# Design review of a minibinder against a Pseudomonas HTH LytTR-type domain-containing protein

Target sequence: MILKAYRDARFHYMNAREFAAFKADNKYLVGVTAGGREWLLQEGLTLKAIEALLPDMVRLNRGVLVKRALLTEIIRVRVGSNIAITVVTTVGNYTLARRNCVKTIVEIIEHNLRRKKARIYPLESPE

Starting binder: MSKKEKINSIADIIADLMAEQGAEKVTLENLDGKEVTIKGKVTDKNRKEFKRLLKKAVKEILQ

The two are predicted to dock like this:
Amino acid sequence: MILKAYRDARFHYMNAREFAAFKADNKYLVGVTAGGREWLLQEGLTLKAIEALLPDMVRLNRGVLVKRALLTEIIRVRVGSNIAITVVTTVGNYTLARRNCVKTIVEIIEHNLRRKKARIYPLESPE
Amino acid sequence: MSKKEKINSIADIIADLMAEQGAEKVTLENLDGKEVTIKGKVTDKNRKEFKRLLKKAVKEILQ
Repeated sequence: MILKAYRDARFHYMNAREFAAFKADNKYLVGVTAGGREWLLQEGLTLKAIEALLPDMVRLNRGVLVKRALLTEIIRVRVGSNIAITVVTTVGNYTLARRNCVKTIVEIIEHNLRRKKARIYPLESPE
Repeated sequence: MSKKEKINSIADIIADLMAEQGAEKVTLENLDGKEVTIKGKVTDKNRKEFKRLLKKAVKEILQ
């Protein structure tokens, strides 16, 4: 899916897969690339539509989608009787919505951490 | 995002949560079960100083 994106006083056409995160900002979405650059996206886009098209994105709250692979750190924040879960990524820190299954997010994080350990000791490939 | 930027951002999130709820205590916990507790109420007058304490706690929780 090709998106019209605005930055540096001009419009660009970018593949939605180039973004590491999507954030809602009033009636617009902001796309964030892996380097942290932010792009103002075309009108009429919704996080729901992007989530349906990009299976490697994870919804963290009403206003944020992040690539699954970036879910590697979490902090539980207990304030009174309430617990807020903050997910830490290279492109932002986001509080989970109360309705998110914390267990699912923790499982994704643990999976990603196992993959990082496997990359330290990779299987040798014939090449 | 740099490690300093991550710590600063998380400290702001925590300060906002504490101020919103009128909380006098916050406890942080990571996946390894390490905990840090900060006592005190966030006010407009003390926010900068309190944020410094929160940053220290966040740095302690992040590996």

The site on this LytTR-type protein comprised strands and loops between T72 and T95, plus a helix carrying V106. The 63-residue binder paired its first strand with target R76 and R78 and laid its first helix across I75, V77, V79, V88 and N93. Below, positions up to 63 are the binder's and higher ones the target's. All structures and binding outcomes came from prediction, not measurement.

Each step edited the template, meaning the best design so far.

Step 1. T27V, E29P and L31S changed two residues paired with the backbone of target R78 and R76, and a loop leucine resting on I74 and V106. In this variant, the predicted interaction was greatly weakened. No reliable complex emerged. Proline lacks an amide hydrogen and may have broken the strand pairing, though its effect was not isolated.

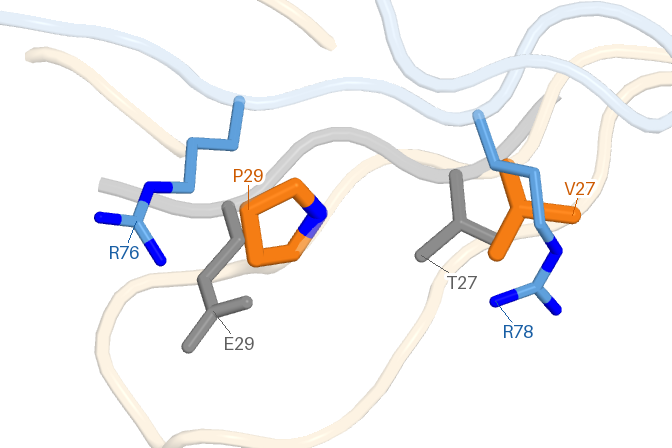
T27V and E29P beside target R76 and R78, with old side chains gray, new ones orange and target residues blue. Each close-up shows one of several predicted models, with close polar atoms joined by dashes; the text counts only contacts that most of the models share.

Step 2. I10Q, I13S and V26Y replaced a helix residue lying against I75, V88 and N93, a marginal helix contact, and a strand valine on V79. The edits were expected to weaken the complex. Q10 hydrogen-bonded to N93 but left V88, S13 made no lasting contact, and Y26 stayed on V79. M1 also lost T90 and K6 lost V88, suggesting a looser N-terminal end.

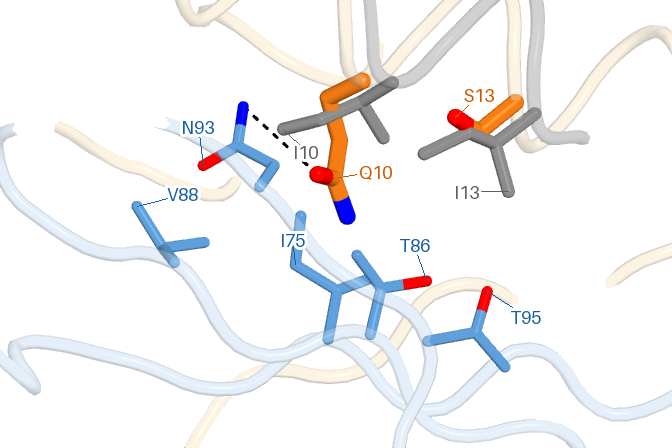
I10Q and I13S near target I75, V88 and N93.

Step 3. L17I altered a helix residue grazing V77, V79 and A84, while L31K replaced the leucine on I74 and V106. With both, the modelled binder held the target far more loosely. I17 remained marginal, and K31 moved to L113 and a salt bridge with E110. That charge pair probably could not repay the loss of the original nonpolar packing.

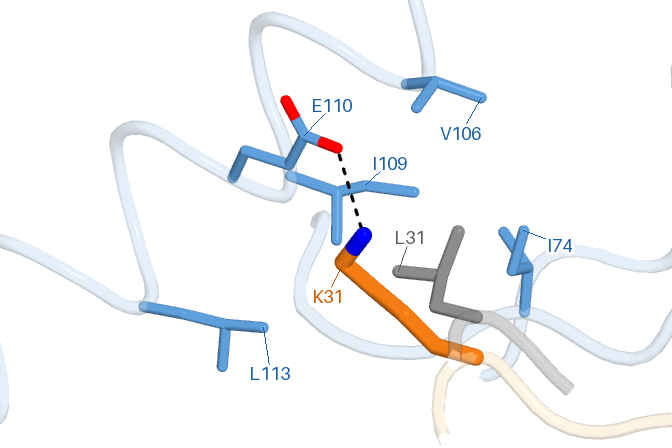
L31K among target I74, V106, E110 and L113.

Step 4. L17Y and N21 in place of glutamine (Q21N) changed that same helix leucine and a residue that touched V79 and hydrogen-bonded to N82. The pair was predicted to strengthen binding and entered the template. Y17 settled onto V77, V79 and A84 while N21 drew back; A23 gained V79 and L31 gained I109. The ring plausibly covered a nonpolar patch that leucine had hardly reached, although either edit could have contributed.

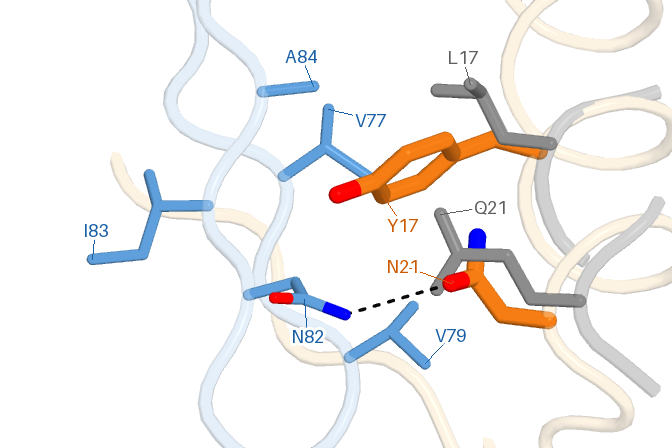
L17Y and Q21N near target V77, V79, N82 and A84.

Step 5. I14F, Y17H and L31S replaced a helix contact with V77, the tyrosine on that patch, and the leucine on I74, V106 and I109. Computed binding was much lower. The binder could not be placed with confidence, perhaps because two hydrophobic contacts had become more polar at once.

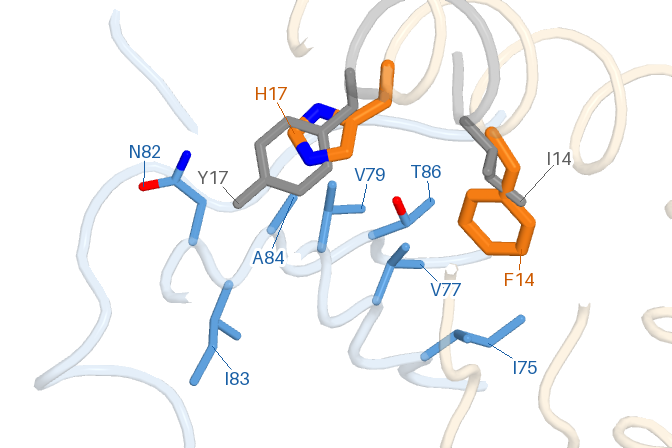
Y17H and I14F near target I75, V77, V79 and A84.

Step 6. N21Q reverted a light contact with V79 and N82, and E29K reversed the charge of the strand residue lying against R76. The modelled interaction was weakened. Q21 regained its bond to N82, while K29 kept the backbone bond but lost its packing against R76. Repulsion between lysine and arginine was a likely cause.

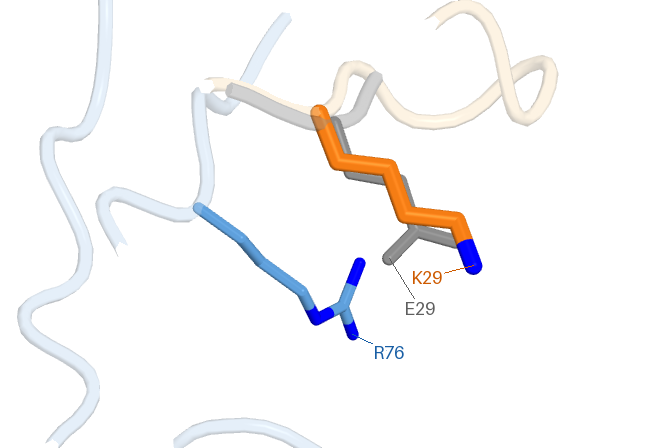
E29K beside target R76.

Step 7. E29D shortened the acid on R76, and L31N made the leucine on I74, V106 and I109 polar. A weaker complex was expected. D29 formed salt bridges with R76 and R78, and N31 hydrogen-bonded to R76 but kept only V106 of its former partners. I10 also left V88, and M1 lost its bond to T90. These losses apparently outweighed the polar gains.

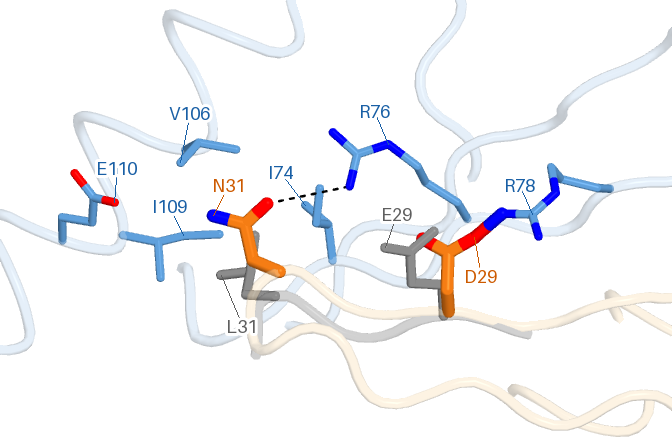
L31N and E29D among target I74, R76, R78, V106 and I109.

Step 8. M1D, E29N and E35L changed the terminus on T90 and G92, the partner of R76, and a second-strand residue brushing R78. Once edited, the binder was predicted to bind more loosely. N29 held on to R76, but D1 and L35 made no persistent contact. Releasing the terminus, or removing acids near two arginines, may have been responsible.

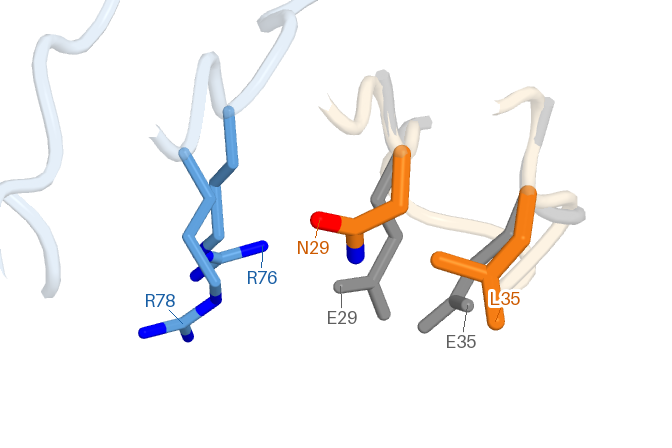
E29N and E35L near target R76 and R78.

Step 9. I14V trimmed the helix residue on V77, and A19M changed one that lay off the interface. The screen predicted stronger binding, and both edits joined the template. V14 still touched V77, M19 stayed clear of the target, and L62 shifted from I75 to V88. These contacts did not clearly explain the gain.

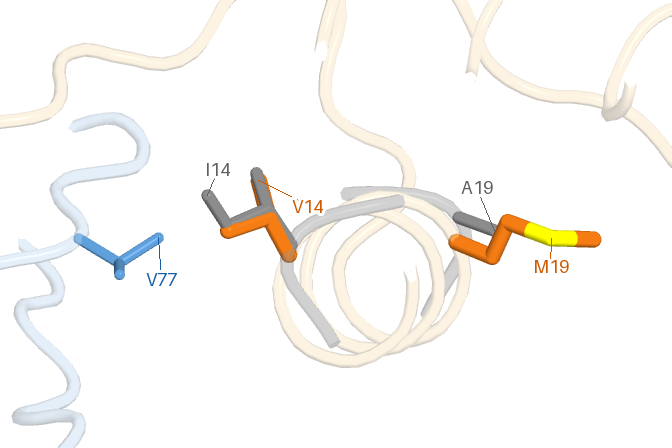
I14V and A19M, shown with target V77.

Step 10. Y17I replaced the ring on V77, V79 and A84, and T27I changed the strand partner of R78. Predicted binding was about steady, so the template stood. I17 kept V77 and V79, I27 kept both interactions with R78, and N21 gained V79. An aromatic ring at 17 therefore seemed dispensable, at least alongside I27.

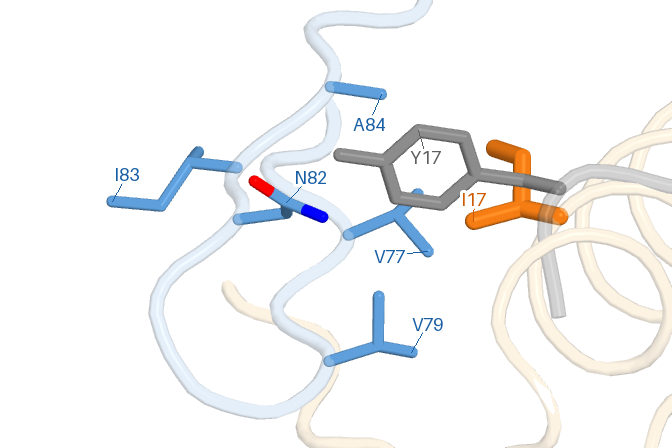
Y17I near target V77, V79 and A84.

Step 11. K6M and I61V altered a first-helix contact with V88 and a second-helix contact with I75. The computed interaction was roughly preserved, and neither edit was kept. Both residues retained their partners, and M6 added a backbone-mediated hydrogen bond with N93. Methionine presumably stood in for the nonpolar stem of lysine.

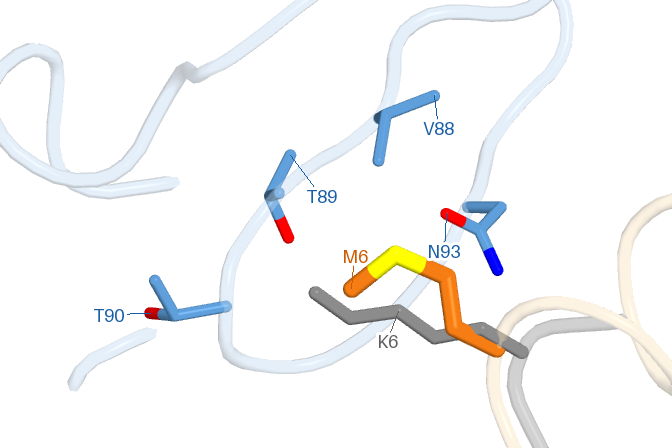
K6M near target V88 and N93.

Step 12. E29M and L31Y replaced the acid on R76 and the leucine on I74 and V106. They were expected to weaken the complex. M29 retained R76, while Y31 made backbone bonds with E73 and I74 and traded its old packing for E73, E110 and L113. The ring may have been too bulky for leucine's place, and the missing charge at 29 could also have mattered.

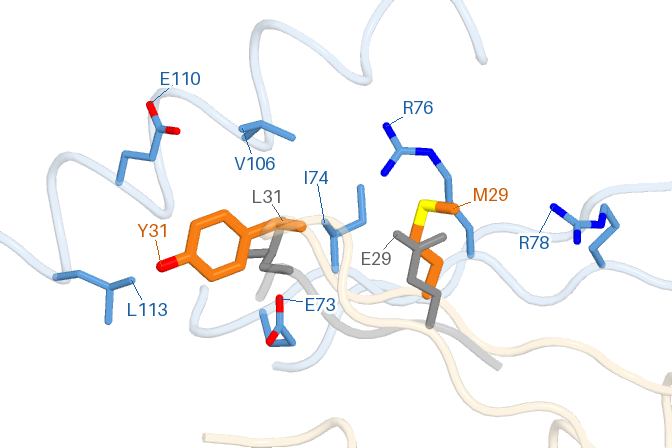
L31Y and E29M among target E73, I74, R76, E110 and L113.

Step 13. I10A shrank the residue on I75, V88 and N93, and Q63E changed the C-terminal residue hydrogen-bonded to E73. The modelled binder bound about as before, and the template was retained. A10 only grazed the target and E63 disengaged, while K6 gained a bond with N93 and L62 returned to I75. Those adjustments possibly compensated.

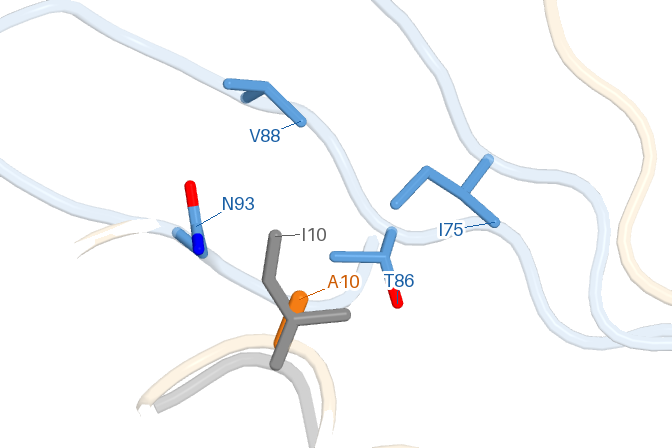
I10A near target I75, V88 and N93.

Step 14. V26E and L31F replaced the strand valine on V79 and the leucine on I74 and V106. The screen predicted far weaker binding. It gave no dependable arrangement to inspect, but a charge against nonpolar V79 and a rigid ring at 31 were both plausible liabilities.

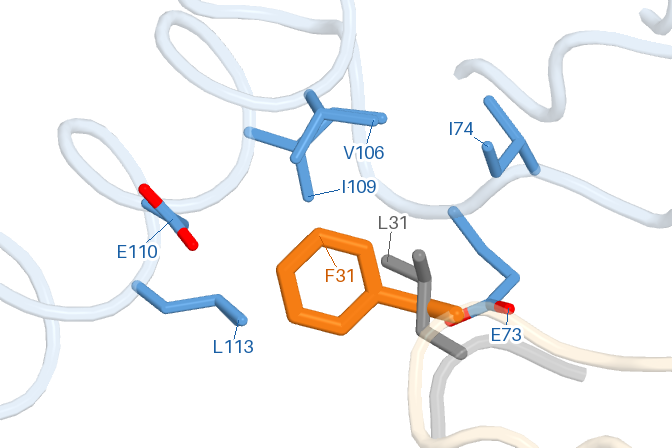
L31F among target I74, V106 and I109.

Step 15. Y17A, A23E and Q63P changed the ring on V77, V79 and A84, a loop contact with V79, and the terminal bond to E73. For this set, computed binding was lower. A17 merely brushed V79, whereas E23 touched V79 and G80 and P63 rested on E73. Uncovering the patch beneath position 17 seemed the likeliest cost.

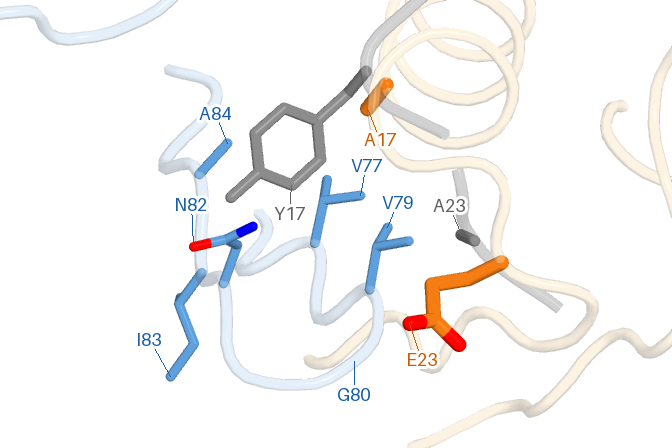
Y17A and A23E near target V77, V79, G80 and A84.

Step 16. V26L enlarged the valine on V79, and N30L replaced a strand residue that scarcely reached I74. In this variant, the predicted interaction was sharply weakened. No trustworthy complex was obtained, leaving the cause open. Position 26 may have needed valine's compact, strand-favoring shape as well as its hydrophobicity.

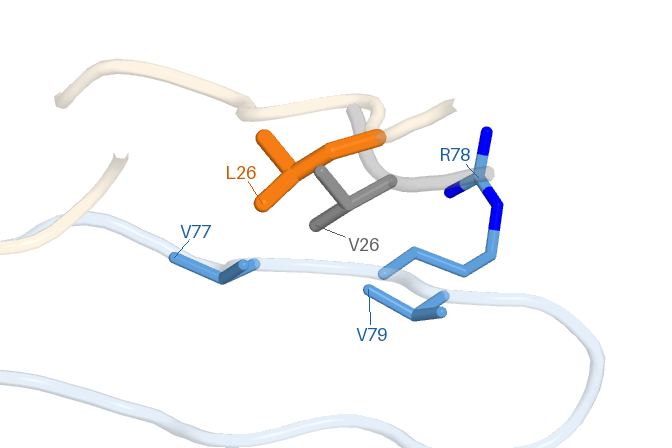
V26L beside target V77, R78 and V79.

Step 17. K25G, L31M and R52K changed a strand lysine skimming R78 and V79, the leucine on I74 and V106, and a second-helix residue outside the interface. They were expected to strengthen the complex, and all entered the template. M31 lay against E73, I74 and I109, while G25 stayed marginal and K52 unengaged. Flexible, nonpolar methionine may have fitted better, or removing a positive charge near R78 may have helped.

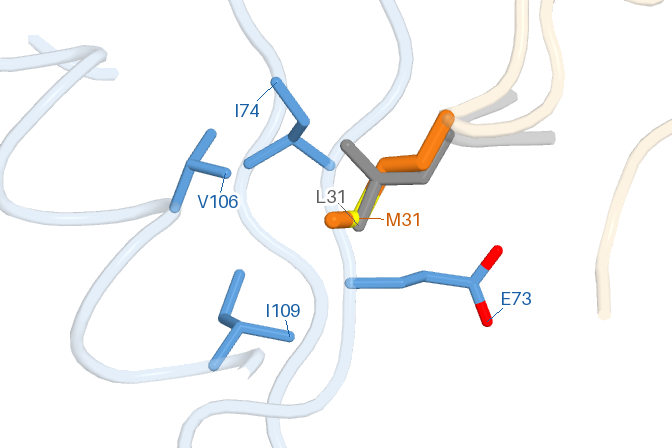
L31M among target E73, I74, V106 and I109.

Step 18. Y17W, G25D and V26Q replaced the tyrosine on V77, V79 and A84, the glycine near R78, and the valine on V79. With these edits, the binder was predicted to bind far more loosely. W17 additionally reached N82 and I83, but D25 and Q26 only skimmed the target, and both termini lost their hydrogen bonds. Lost packing at 26, or displacement by the larger ring, could have accounted for this.

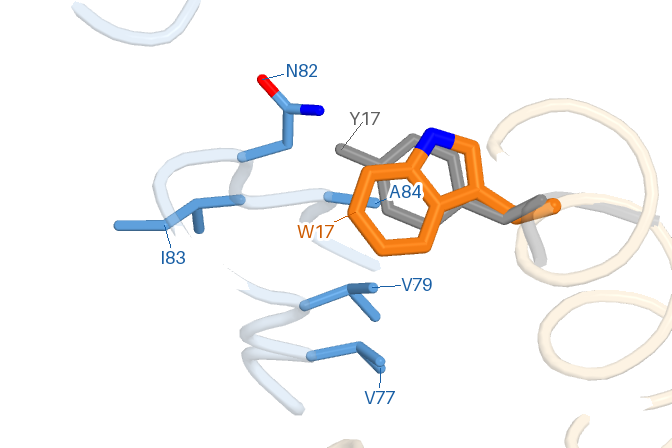
Y17W near target V77, V79, N82, I83 and A84.

Step 19. I13R and E29Q changed a helix residue on N93 and the glutamate on R76. The screen predicted weaker binding. R13 extended to Y94 and hydrogen-bonded to T95, while Q29 kept only its backbone bond to R76. As in earlier steps, giving up glutamate may have cost more than the new contacts returned.

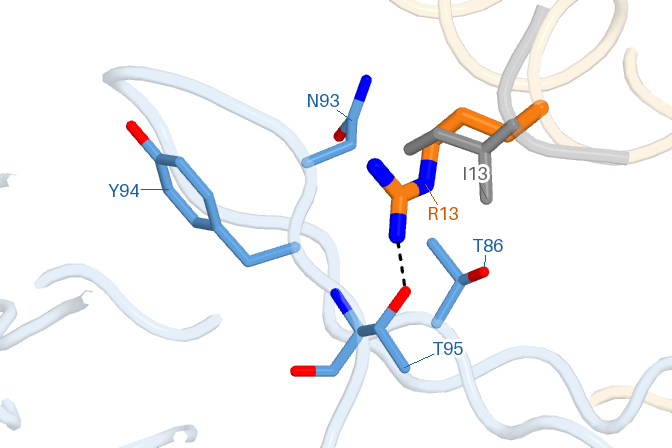
I13R near target N93, Y94 and T95.

The best design was the template from step 17, carrying I14V, L17Y, A19M, Q21N, K25G, L31M and R52K. Its interface was modelled with confidence, and its predicted binding was far better than the start's.

Final binder: MSKKEKINSIADIVADYMMENGAEGVTLENMDGKEVTIKGKVTDKNRKEFKKLLKKAVKEILQ

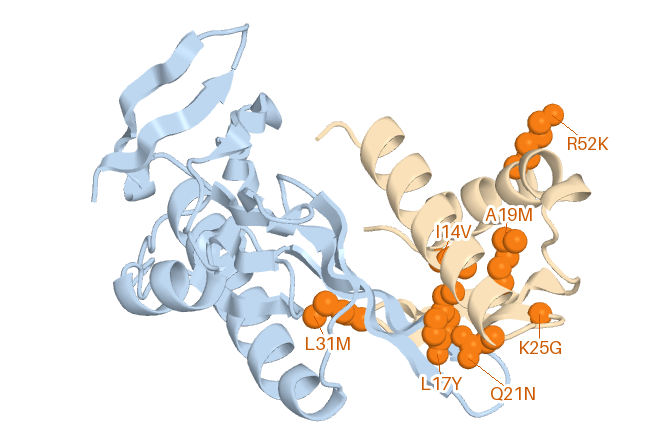
The final complex, with the target pale blue, the binder pale orange and side chains that differ from the start as orange spheres.

The predictions favored a binder that paired positions 27 and 29 with the backbone of target R78 and R76 and covered I75, V77 and V79 with nonpolar side chains, including those at 14, 28 and 61. They favored glutamate at 29, valine at 26, tyrosine or perhaps isoleucine at 17, and methionine or leucine at 31. Positions 6, 10, 27 and 61 tolerated the nonpolar replacements in steps 10, 11 and 13.

Designs fared worse whenever they replaced V26 or E29, put a polar or aromatic residue at 31, or used alanine, histidine or tryptophan at 17. Because edits always came in groups, these preferences remained inferences. New salt bridges and hydrogen bonds did not rescue predicted binding when nonpolar packing at 26 or 31 was surrendered.